Nanobody design against a bacterial AbiEi antitoxin

The starting design is a nanobody (VHH) that rests all three CDRs on a patch of loops and neighbouring helices and strands of its target, a bacterial transcriptional regulator annotated as an AbiEi antitoxin of a type IV toxin-antitoxin system. All structures and outcomes here come from computation, with nothing measured in the lab.

Target sequence: MLVRELITAMDRWDKAGIWAYSLNTLRLLFPENERAMLKALARHERAGLITHVARGLYVNPRARSMPPDALNALVPFLRPWDFNYLSLESALSEAGWISQIPSRLTMMTTGRSQTFETPYGTLEFVHTAQRPDKLRSDLIFDARRELAVATPARALRDLKRVGRNLDLVTLHGNQNAPTHTH

Starting nanobody: EVQLVESGGRLVRTGGSLRLSCAASGYTFWTYPMGWFRQAPGKEREVVAAISPSGLIAWYADSVKGRFTISRDNAKNTVYLQMNSLKPEDTAVYYCARLPPGDSPNFKPDSADYWGQGTQVTVSS

A model of the two together, with the target as the first chain:
């Protein structure tokens, strides 16, 4: 596709609230073969007109419809068919149970574990075998982010199962840091 | 208990439009993908469209792409199927179904765990 065609399409989509695109969606809208499509997208990415976030996922970097917290907003596009919820260090830090600010957004997912390095930050998905209907009372829907968030107790249980950074957790009734004997 | 109740099916002419609704209850609606399936006389039940838990991503069977639109309203626990440019081959009983979450969307009838009763759509020539 030409620059003018891409900008016109992205501007129209932005007015409809659409700021993220799959490669398959782009292929349906532009008559190029896959090789030509990928070459065109690479040229436009180098020009700063479109941003490649992950395999097969692009965003309009100038979209007015893109939420201010872009990394949270990418979750349903990276794992659209999975159930995902904020947990682990990110959820514990937000609740004040970890005083450090994590360097990445940490999620549990019904899909496979995977870490995405994006231009908007690092997003880590950790697999859970927990069914969504078993988690009802452990999750709060955050309407601003349109994202499920673990209660601190759920996030701690998830962190314990993963087996990391437990020494960072500070509870109201458990203010003492673990003592190291080795 | 999980309940799915479809409505909106009726007789329409070829080229007409119709909107189906599915009211969901008895579970946390926004945590599951949802699908519309159909079964024509003498045929197996087949997937028509599916929608992600957030409502942001949809999937369509090739036979309905560009004509049908699936959507959801998570505040109202409702899934919709807007059907445009209807054809006689769209004649079927349409079912709403709850789908399991997963990396690779599985839109086969076997994967759905709850079904509505169905609503009849008939498209006349």
């Amino acid at each position: 596709m030409l620059v003018r065609e891409l900008i016109t399409a992205m501007d129209r989509w932005d007015k409809a609230g659409i700021w993220a695109y799959s490669l398959n969606t782009l292929r349906l809208l532009f008559p190029e073969n896959e090789r030509a499509m990928l070459k065109a997208l690479a040229r436009h990415e180098r020009a700063g007109l479109i941003t490649h976030v992950a395999r097969g996922l692009y965003v309009n970097p100038r979209a007015r419809s893109m939420p201010p917290d872009a990394l949270n907003a990418l979750v349903p596009f990276l794992r659209p068919w999975d159930f995902n919820y904020l947990s682990l260090e990110s959820a514990l830090s937000e609740a004040g149970w970890i005083s450090q600010i994590p360097s990445r957004l940490t999620m549990m997912t019904t899909g496979r574990s995977q870490t995405f390095e994006t231009p908007y930050g690092t997003l880590e998905f950790v697999h859970t075998a927990q069914r969504p209907d078993k988690l009802r009372s452990d999750l709060i829907f955050d309407a601003r982010r349109e994202l499920a968030v673990a209660t601190p107790a759920r996030a701690l249980r998830d962190l314990k199962r993963v087996g990391r950074n437990l020494d960072l957790v500070t509870l109201h009734g458990n203010q003492n840091a673990p003592t190291h004997t080795h | 208990e999980v309940q799915l109740v479809e409505s909106g099916g009726r007789l329409v002419r070829t080229g007409g439009s119709l909107r189906l609704s599915c009211a969901a209850s008895g579970y946390t609606f926004w945590t599951y993908p949802m699908g519309w399936f159909r079964q024509a006389p003498g045929k197996e039940r087949e997937v028509v469209a599916a929608i992600s838990p957030s409502g942001l991503i949809a999937w369509y069977a090739d036979s309905v792409k560009g004509r049908f639109t699936i959507s959801r309203d998570n505040a109202k626990n409702t899934v919709y199927l807007q059907m445009n440019s209807l054809k006689p081959e769209d004649t079927a009983v349409y079912y709403c179904a709850r789908l399991p979450p997963g990396d690779s969307p599985n839109f086969k009838p076997d994967s759905a765990d709850y079904w509505g009763q169905g609503t009849q759509v008939t498209v006349s020539s």

Numbering runs sequentially along each chain rather than by an antibody scheme, and residues belong to the nanobody unless marked as the target's.

Target Trp81 sits at the centre, surrounded by Pro33, Ala50, Ser52, Ile57, Trp59, Pro105 and Phe107. In CDR1, Thr28 meets target Arg136, Trp30 covers target Phe83, Phe141 and Ala148, and Tyr32 hydrogen bonds to target Asp133. In CDR3, Pro101 lies against target Asp82, Phe83, Thr110 and Pro132, while the backbone of Gly102 hydrogen bonds to target Trp81 and Asp82. Each candidate is compared with the reference, meaning the best design so far.

1. A50F comes out behind the starting design in the prediction. Both alanine and phenylalanine touch target Trp81, but Phe107 now loses its contact with that tryptophan, while Ser52 picks up target Pro80. The added ring probably competes for space that is already well filled.

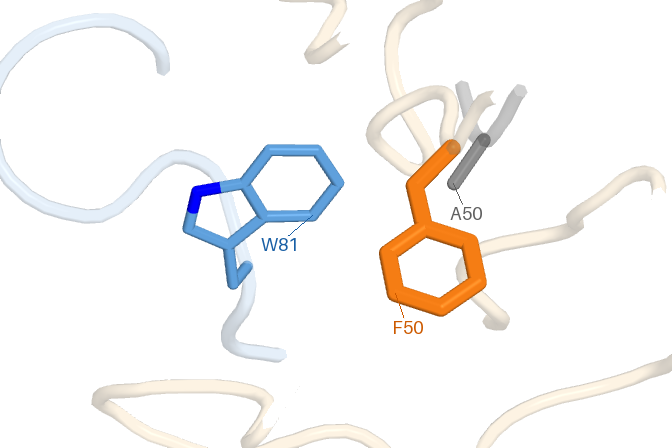
A50F beside target Trp81, with the old side chain in gray, the new one in orange and target residues in blue. Dashes in these pictures mark polar contacts in a single prediction; the discussion ignores those that don't recur across predictions.

2. With S52L, predicted binding is greatly reduced. Ser52 lies directly against target Trp81, and with leucine there the nanobody cannot be placed reliably on the target. A lack of room for the larger side chain is a plausible cause.

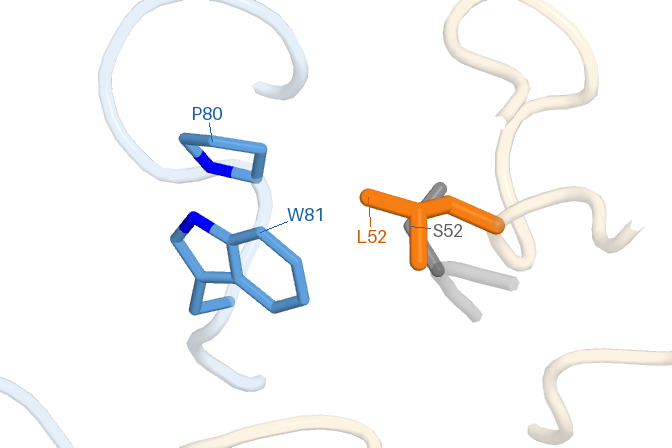
S52L with target Pro80 and Trp81.

3. I51M together with D103Q leaves predicted binding essentially unchanged, and the reference stays. Position 51 only grazes target Trp81 either way. Gln103 gives up the aspartate's contacts with target Asp82, Gly111 and Arg112, including a salt bridge to the arginine, and Pro105 leaves target Trp81. Removing a negative charge near target Asp82 may offset those losses.

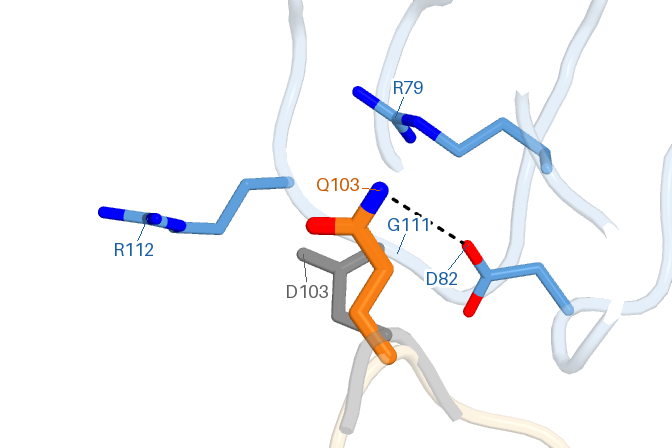
D103Q among target Arg79, Asp82, Gly111 and Arg112.

4. P53L comes out ahead in the prediction and becomes the reference. The proline hardly reaches target Pro80 and Asp82, whereas leucine settles against target Trp81, Asp82 and Phe83 and forms a backbone hydrogen bond with target Pro80. Ser52 also gains contact with that proline. The benefit likely combines added nonpolar surface with a backbone NH, which proline lacks.

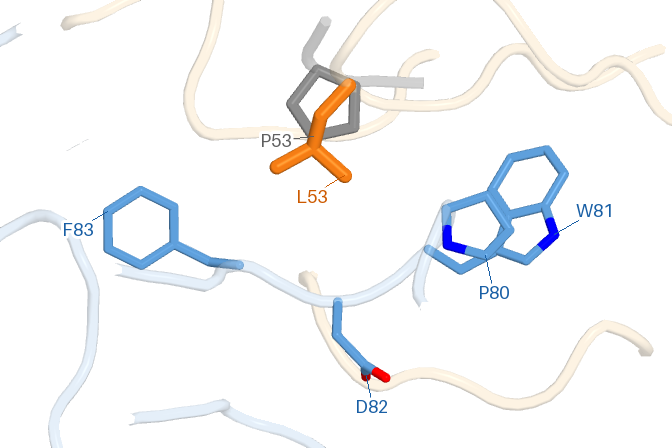
P53L alongside target Pro80, Trp81, Asp82 and Phe83.

5. Pairing P33E with A50D puts the candidate far behind in the prediction. Pro33 and Ala50 both line the space around target Trp81, and no dependable binding pose remains after the swap. Burying carboxylates beside an indole ring would be costly, though the two changes cannot be judged separately.

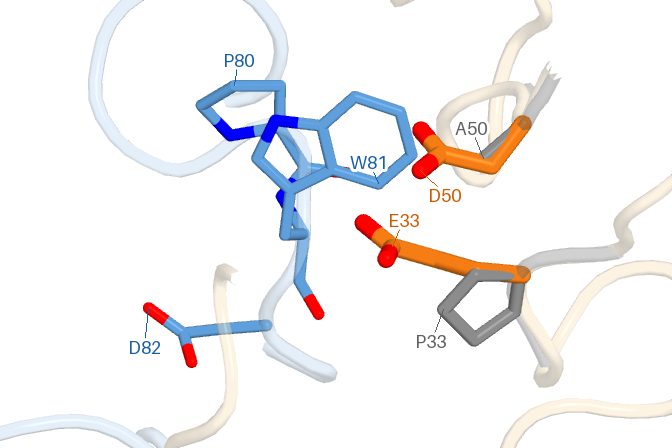
P33E and A50D laid onto the earlier design's pose, near target Pro80, Trp81 and Asp82.

6. Y32R with S52R sharply reduces predicted binding. In the reference, Tyr32 touches target Pro132 and hydrogen bonds to target Asp133, while Ser52 fits against target Pro80 and Trp81. The double arginine candidate has no convincing placement. Bulk at 52 could be enough to explain this, given candidate 2, but losing the tyrosine may contribute.

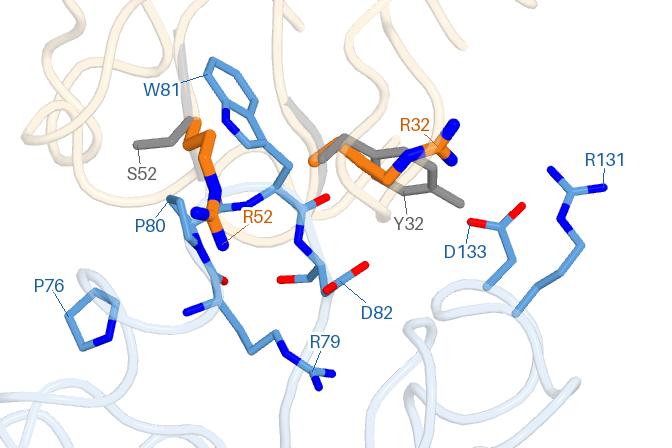
Y32R and S52R overlaid on the earlier design's pose, with target Pro80, Trp81, Arg131 and Asp133.

7. I51A plus I57T improves predicted binding, and both are carried forward with Leu53. Position 51 still only brushes target Trp81, and threonine keeps the isoleucine's contacts with target Pro80 and Trp81. Elsewhere, Tyr32 gains a hydrogen bond to the backbone of target Asp133 relative to the reference. The smaller side chains may let the loops settle differently, but the local contacts do not explain the gain or show which change is responsible.

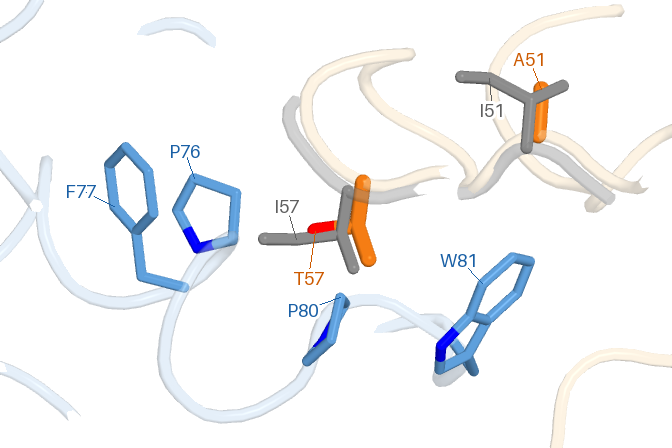
I57T and I51A with target Pro76, Phe77, Pro80 and Trp81.

8. The candidate carrying A50S and P101A falls behind in the prediction. Serine still touches target Trp81, but Ala101 keeps only target Phe83, letting go of target Asp82, Thr110 and Pro132. Losing the proline ring's surface and rigidity is a likely cause, although a hydroxyl at 50 may carry its own cost.

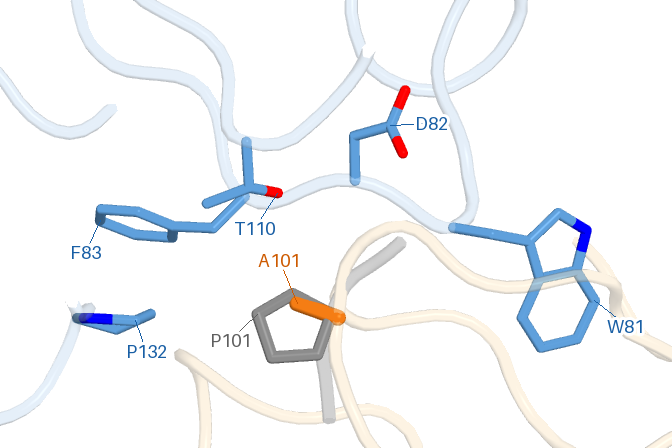
P101A amid target Trp81, Asp82, Phe83, Thr110 and Pro132.

9. Predicted binding drops steeply with R98L. In the current reference, Arg98 forms a salt bridge with target Asp133 despite lying near the like charge of target Arg131. Leucine makes no lasting contact, and Tyr32 loses its packing and backbone hydrogen bond with target Asp133. The arginine seems to contribute much more than the nearby repulsion costs.

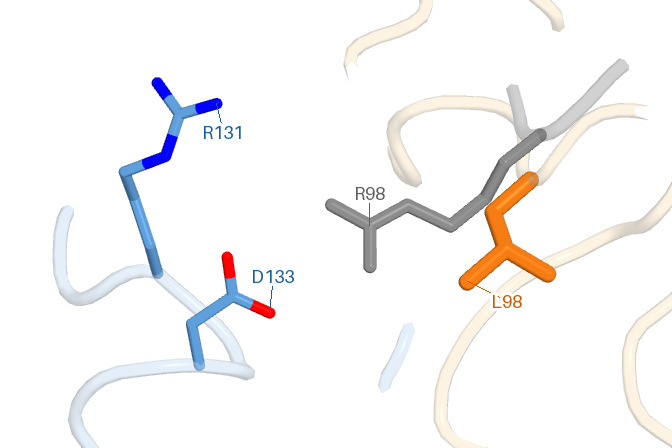
R98L facing target Arg131 and Asp133.

10. S52V lands far behind the reference in the prediction. Serine nestles against target Pro80 and Trp81, while the valine version yields no trustworthy pose. Even a modest, branched enlargement appears to be too much here, although the serine hydroxyl could also matter to the loop's shape.

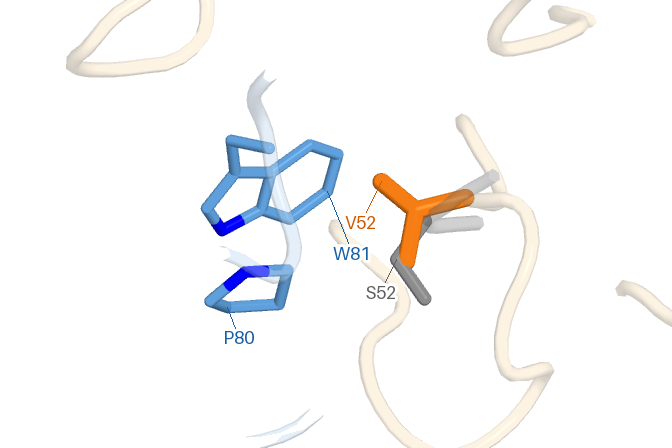
S52V next to target Pro80 and Trp81.

11. Combining L53Y and T57D greatly reduces predicted binding. Tyr53 touches target Pro80 and Asp82 but misses target Trp81 and Phe83, which leucine covers. Asp57 keeps the threonine's contacts and adds a hydrogen bond to target Trp81. Farther away, Tyr32 loses target Pro132 and the backbone of target Asp133, and the Arg98 salt bridge breaks, suggesting that the disturbance spreads across the interface.

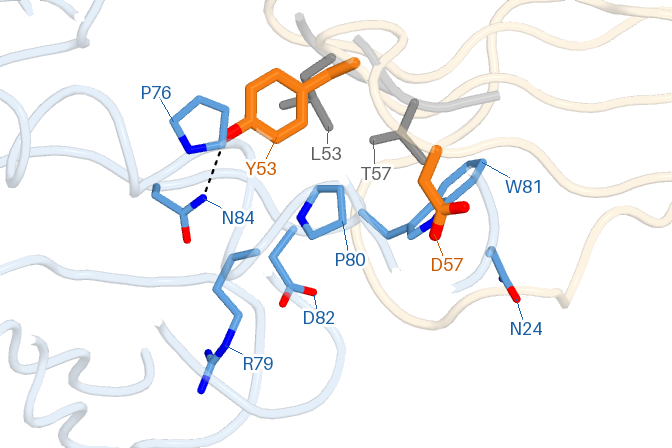
L53Y and T57D with nearby target residues, including Pro80, Trp81 and Asp82.

12. Y32I comes out behind in the prediction. Tyrosine lies against target Pro132 and Asp133 and hydrogen bonds to both the side chain and backbone of the latter. Isoleucine, shorter and without a hydroxyl, keeps none of this, and Pro101 also slips off target Pro132.

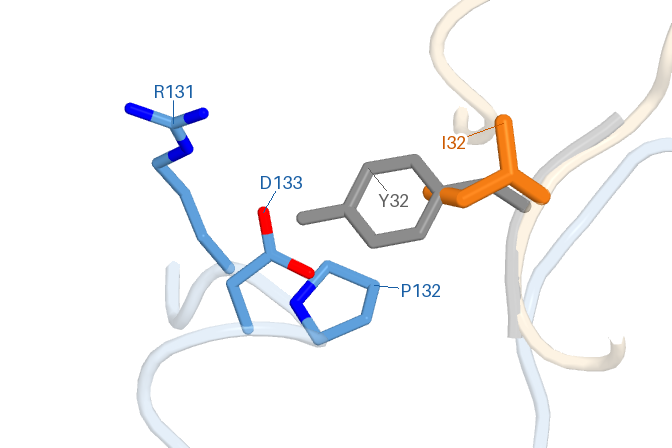
Y32I near target Arg131, Pro132 and Asp133.

13. When Y32L is joined by T57Y, predicted binding is reduced. Tyr57 retains target Pro80 and Trp81 and adds packing and a hydrogen bond at target Phe77. However, Leu32 scarcely reaches target Pro132 and has no bonds to target Asp133, and Pro101 loses target Phe83. The losses apparently outweigh the new contacts, leaving the value of Tyr57 alone unknown.

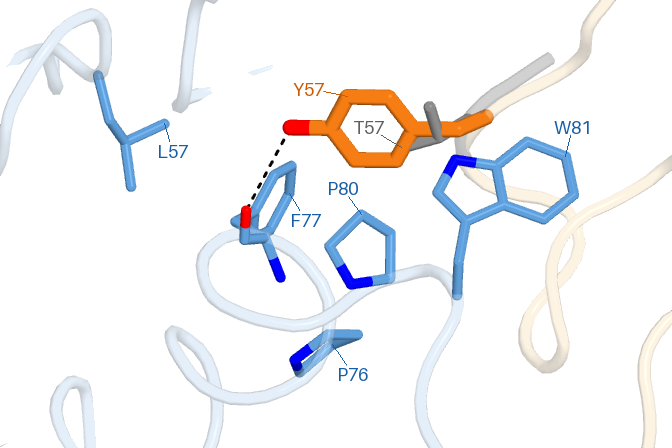
T57Y with target Leu57, Pro76, Phe77, Pro80 and Trp81.

14. R98W finishes far behind in the prediction. Tryptophan forfeits the salt bridge to target Asp133 and finds no stable contact in its place. Since leucine fares similarly, this position probably needs the arginine's charge and reach, which hydrophobic bulk cannot replace.

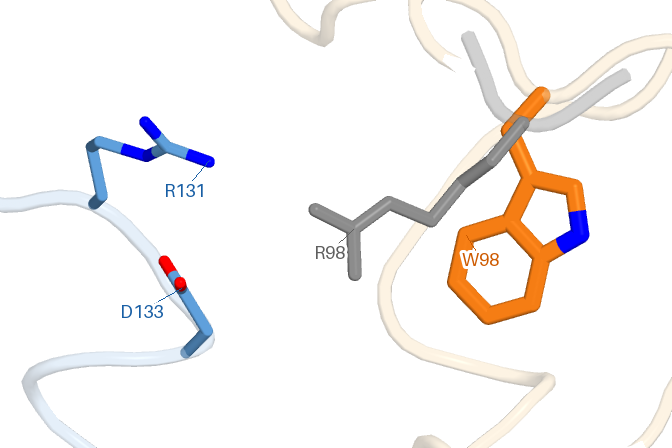
R98W opposite target Arg131 and Asp133.

15. S52L, now made on the reference carrying Ala51, Leu53 and Thr57, again cuts predicted binding severely. The serine's fit against target Pro80 and Trp81 gives way to an uncertain placement of the nanobody. Changing its neighbours does not seem to have made room for leucine.

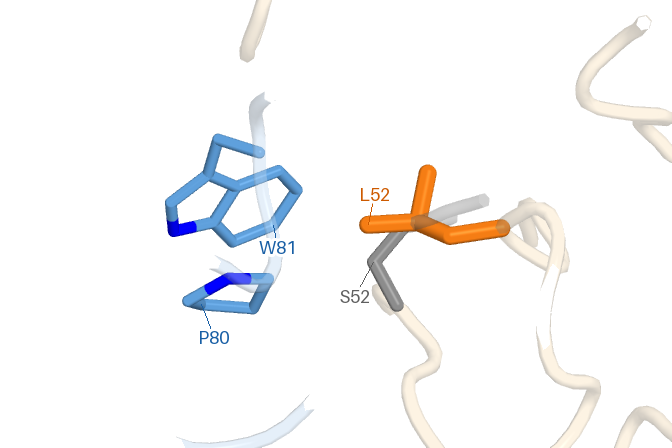
S52L shown against target Pro80 and Trp81.

16. A51Y leaves predicted binding greatly reduced. Like alanine, tyrosine makes only glancing contact with target Trp81. Ser54 gains target Pro76 and Thr31 loses target Pro132, shifts that hardly explain so large a drop. With isoleucine, methionine and alanine all accommodated earlier, the bulky ring may be distorting CDR2 from within.

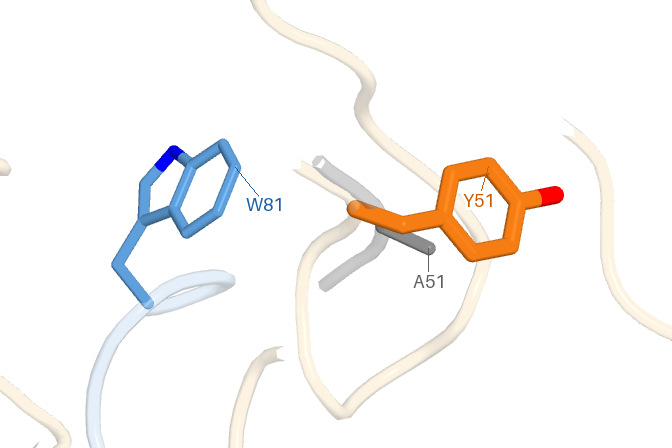
A51Y and target Trp81.

17. T28D with W30Y comes out ahead in the prediction, and both enter the reference. Thr28 by now only skims target Arg136, whereas aspartate rests against it and forms a salt bridge. Tyr30 keeps target Phe141 and Ala148 but gives up target Phe83. The new charge pair is an appealing explanation, though neither change is tested alone.

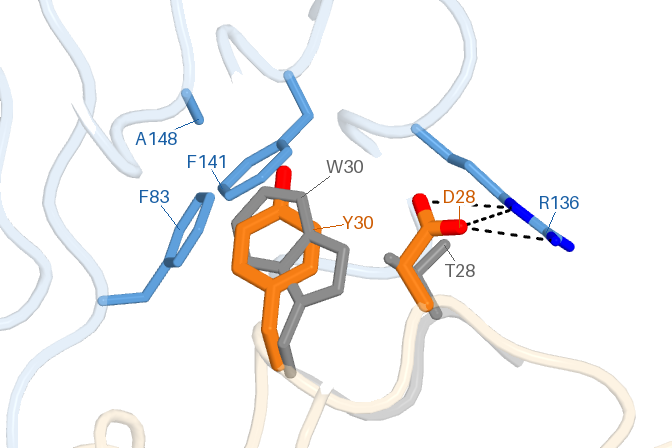
W30Y and T28D with target Phe83, Arg136, Phe141 and Ala148.

18. With Y30E and L56K together, predicted binding is reduced by a large margin. Lys56 keeps the leucine's contacts with target Pro76 and Phe77 and adds a salt bridge to target Glu146. Glu30, however, leaves target Phe141 and Ala148, Thr31 loses target Pro132, and Tyr32 loses part of its hold on target Asp133. A carboxylate probably suits that nonpolar patch poorly, but the lysine may share the blame.

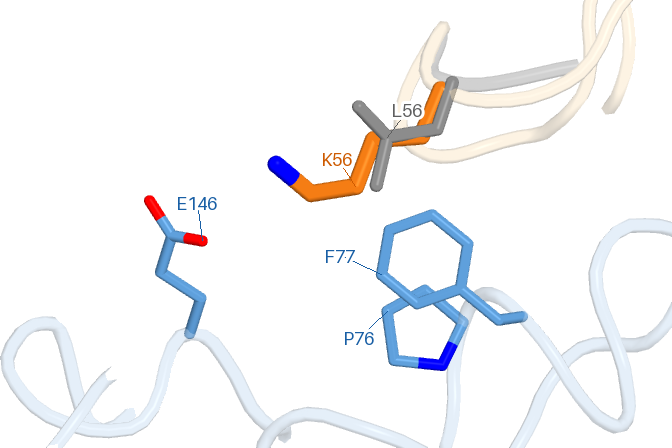
L56K beside target Pro76, Phe77 and Glu146.

The best design overall is candidate 17, which carries T28D, W30Y, I51A, P53L and I57T. It comes out far ahead of the starting design in the prediction, and its interface is modelled with confidence.

Final nanobody: EVQLVESGGRLVRTGGSLRLSCAASGYDFYTYPMGWFRQAPGKEREVVAAASLSGLTAWYADSVKGRFTISRDNAKNTVYLQMNSLKPEDTAVYYCARLPPGDSPNFKPDSADYWGQGTQVTVSS

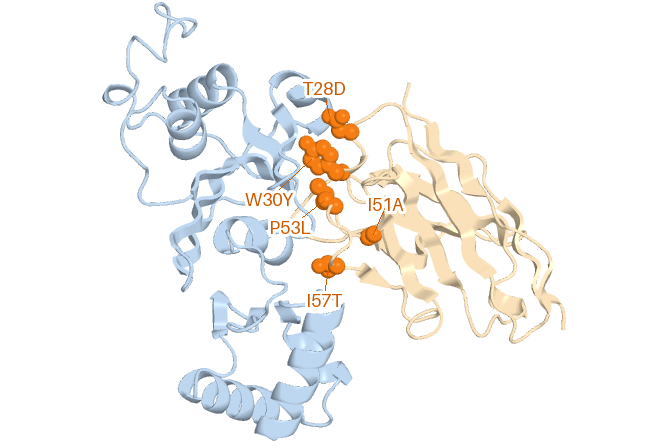
The whole final complex, with the target in pale blue, the nanobody in pale orange and side chains that differ from the start as orange spheres.

Against this target, the predictions favor a snug, uncharged enclosure for target Trp81, built from Pro33, Ala50, Ser52, Thr57, Trp59, Pro105 and Phe107. Positions 50 and 52 do best as alanine and serine, while 53 has room for a leucine that reaches target Phe83 and offers a backbone NH to target Pro80. That leucine is the only improvement traced to a single change. Pro101 and the Gly102 backbone hold the same target loop from CDR3.

Beside this core, the predictions favor Tyr32 and Arg98 as hydrogen bonding and charged partners for target Asp133. Paired changes also point, less firmly, to an aromatic residue at 30 over target Phe141 and Ala148, and an acidic one at 28 facing target Arg136.

They disfavor larger side chains at 52, aromatic rings at 50 or 51, and nonpolar replacements at 32 or 98. Candidates with acids at 33 and 50, or at 30 or 57, also fare poorly, though always with two changes at once. An extra hydrogen bond or salt bridge at 56 or 57 does not rescue predicted binding when the CDR1 contacts are lost alongside it.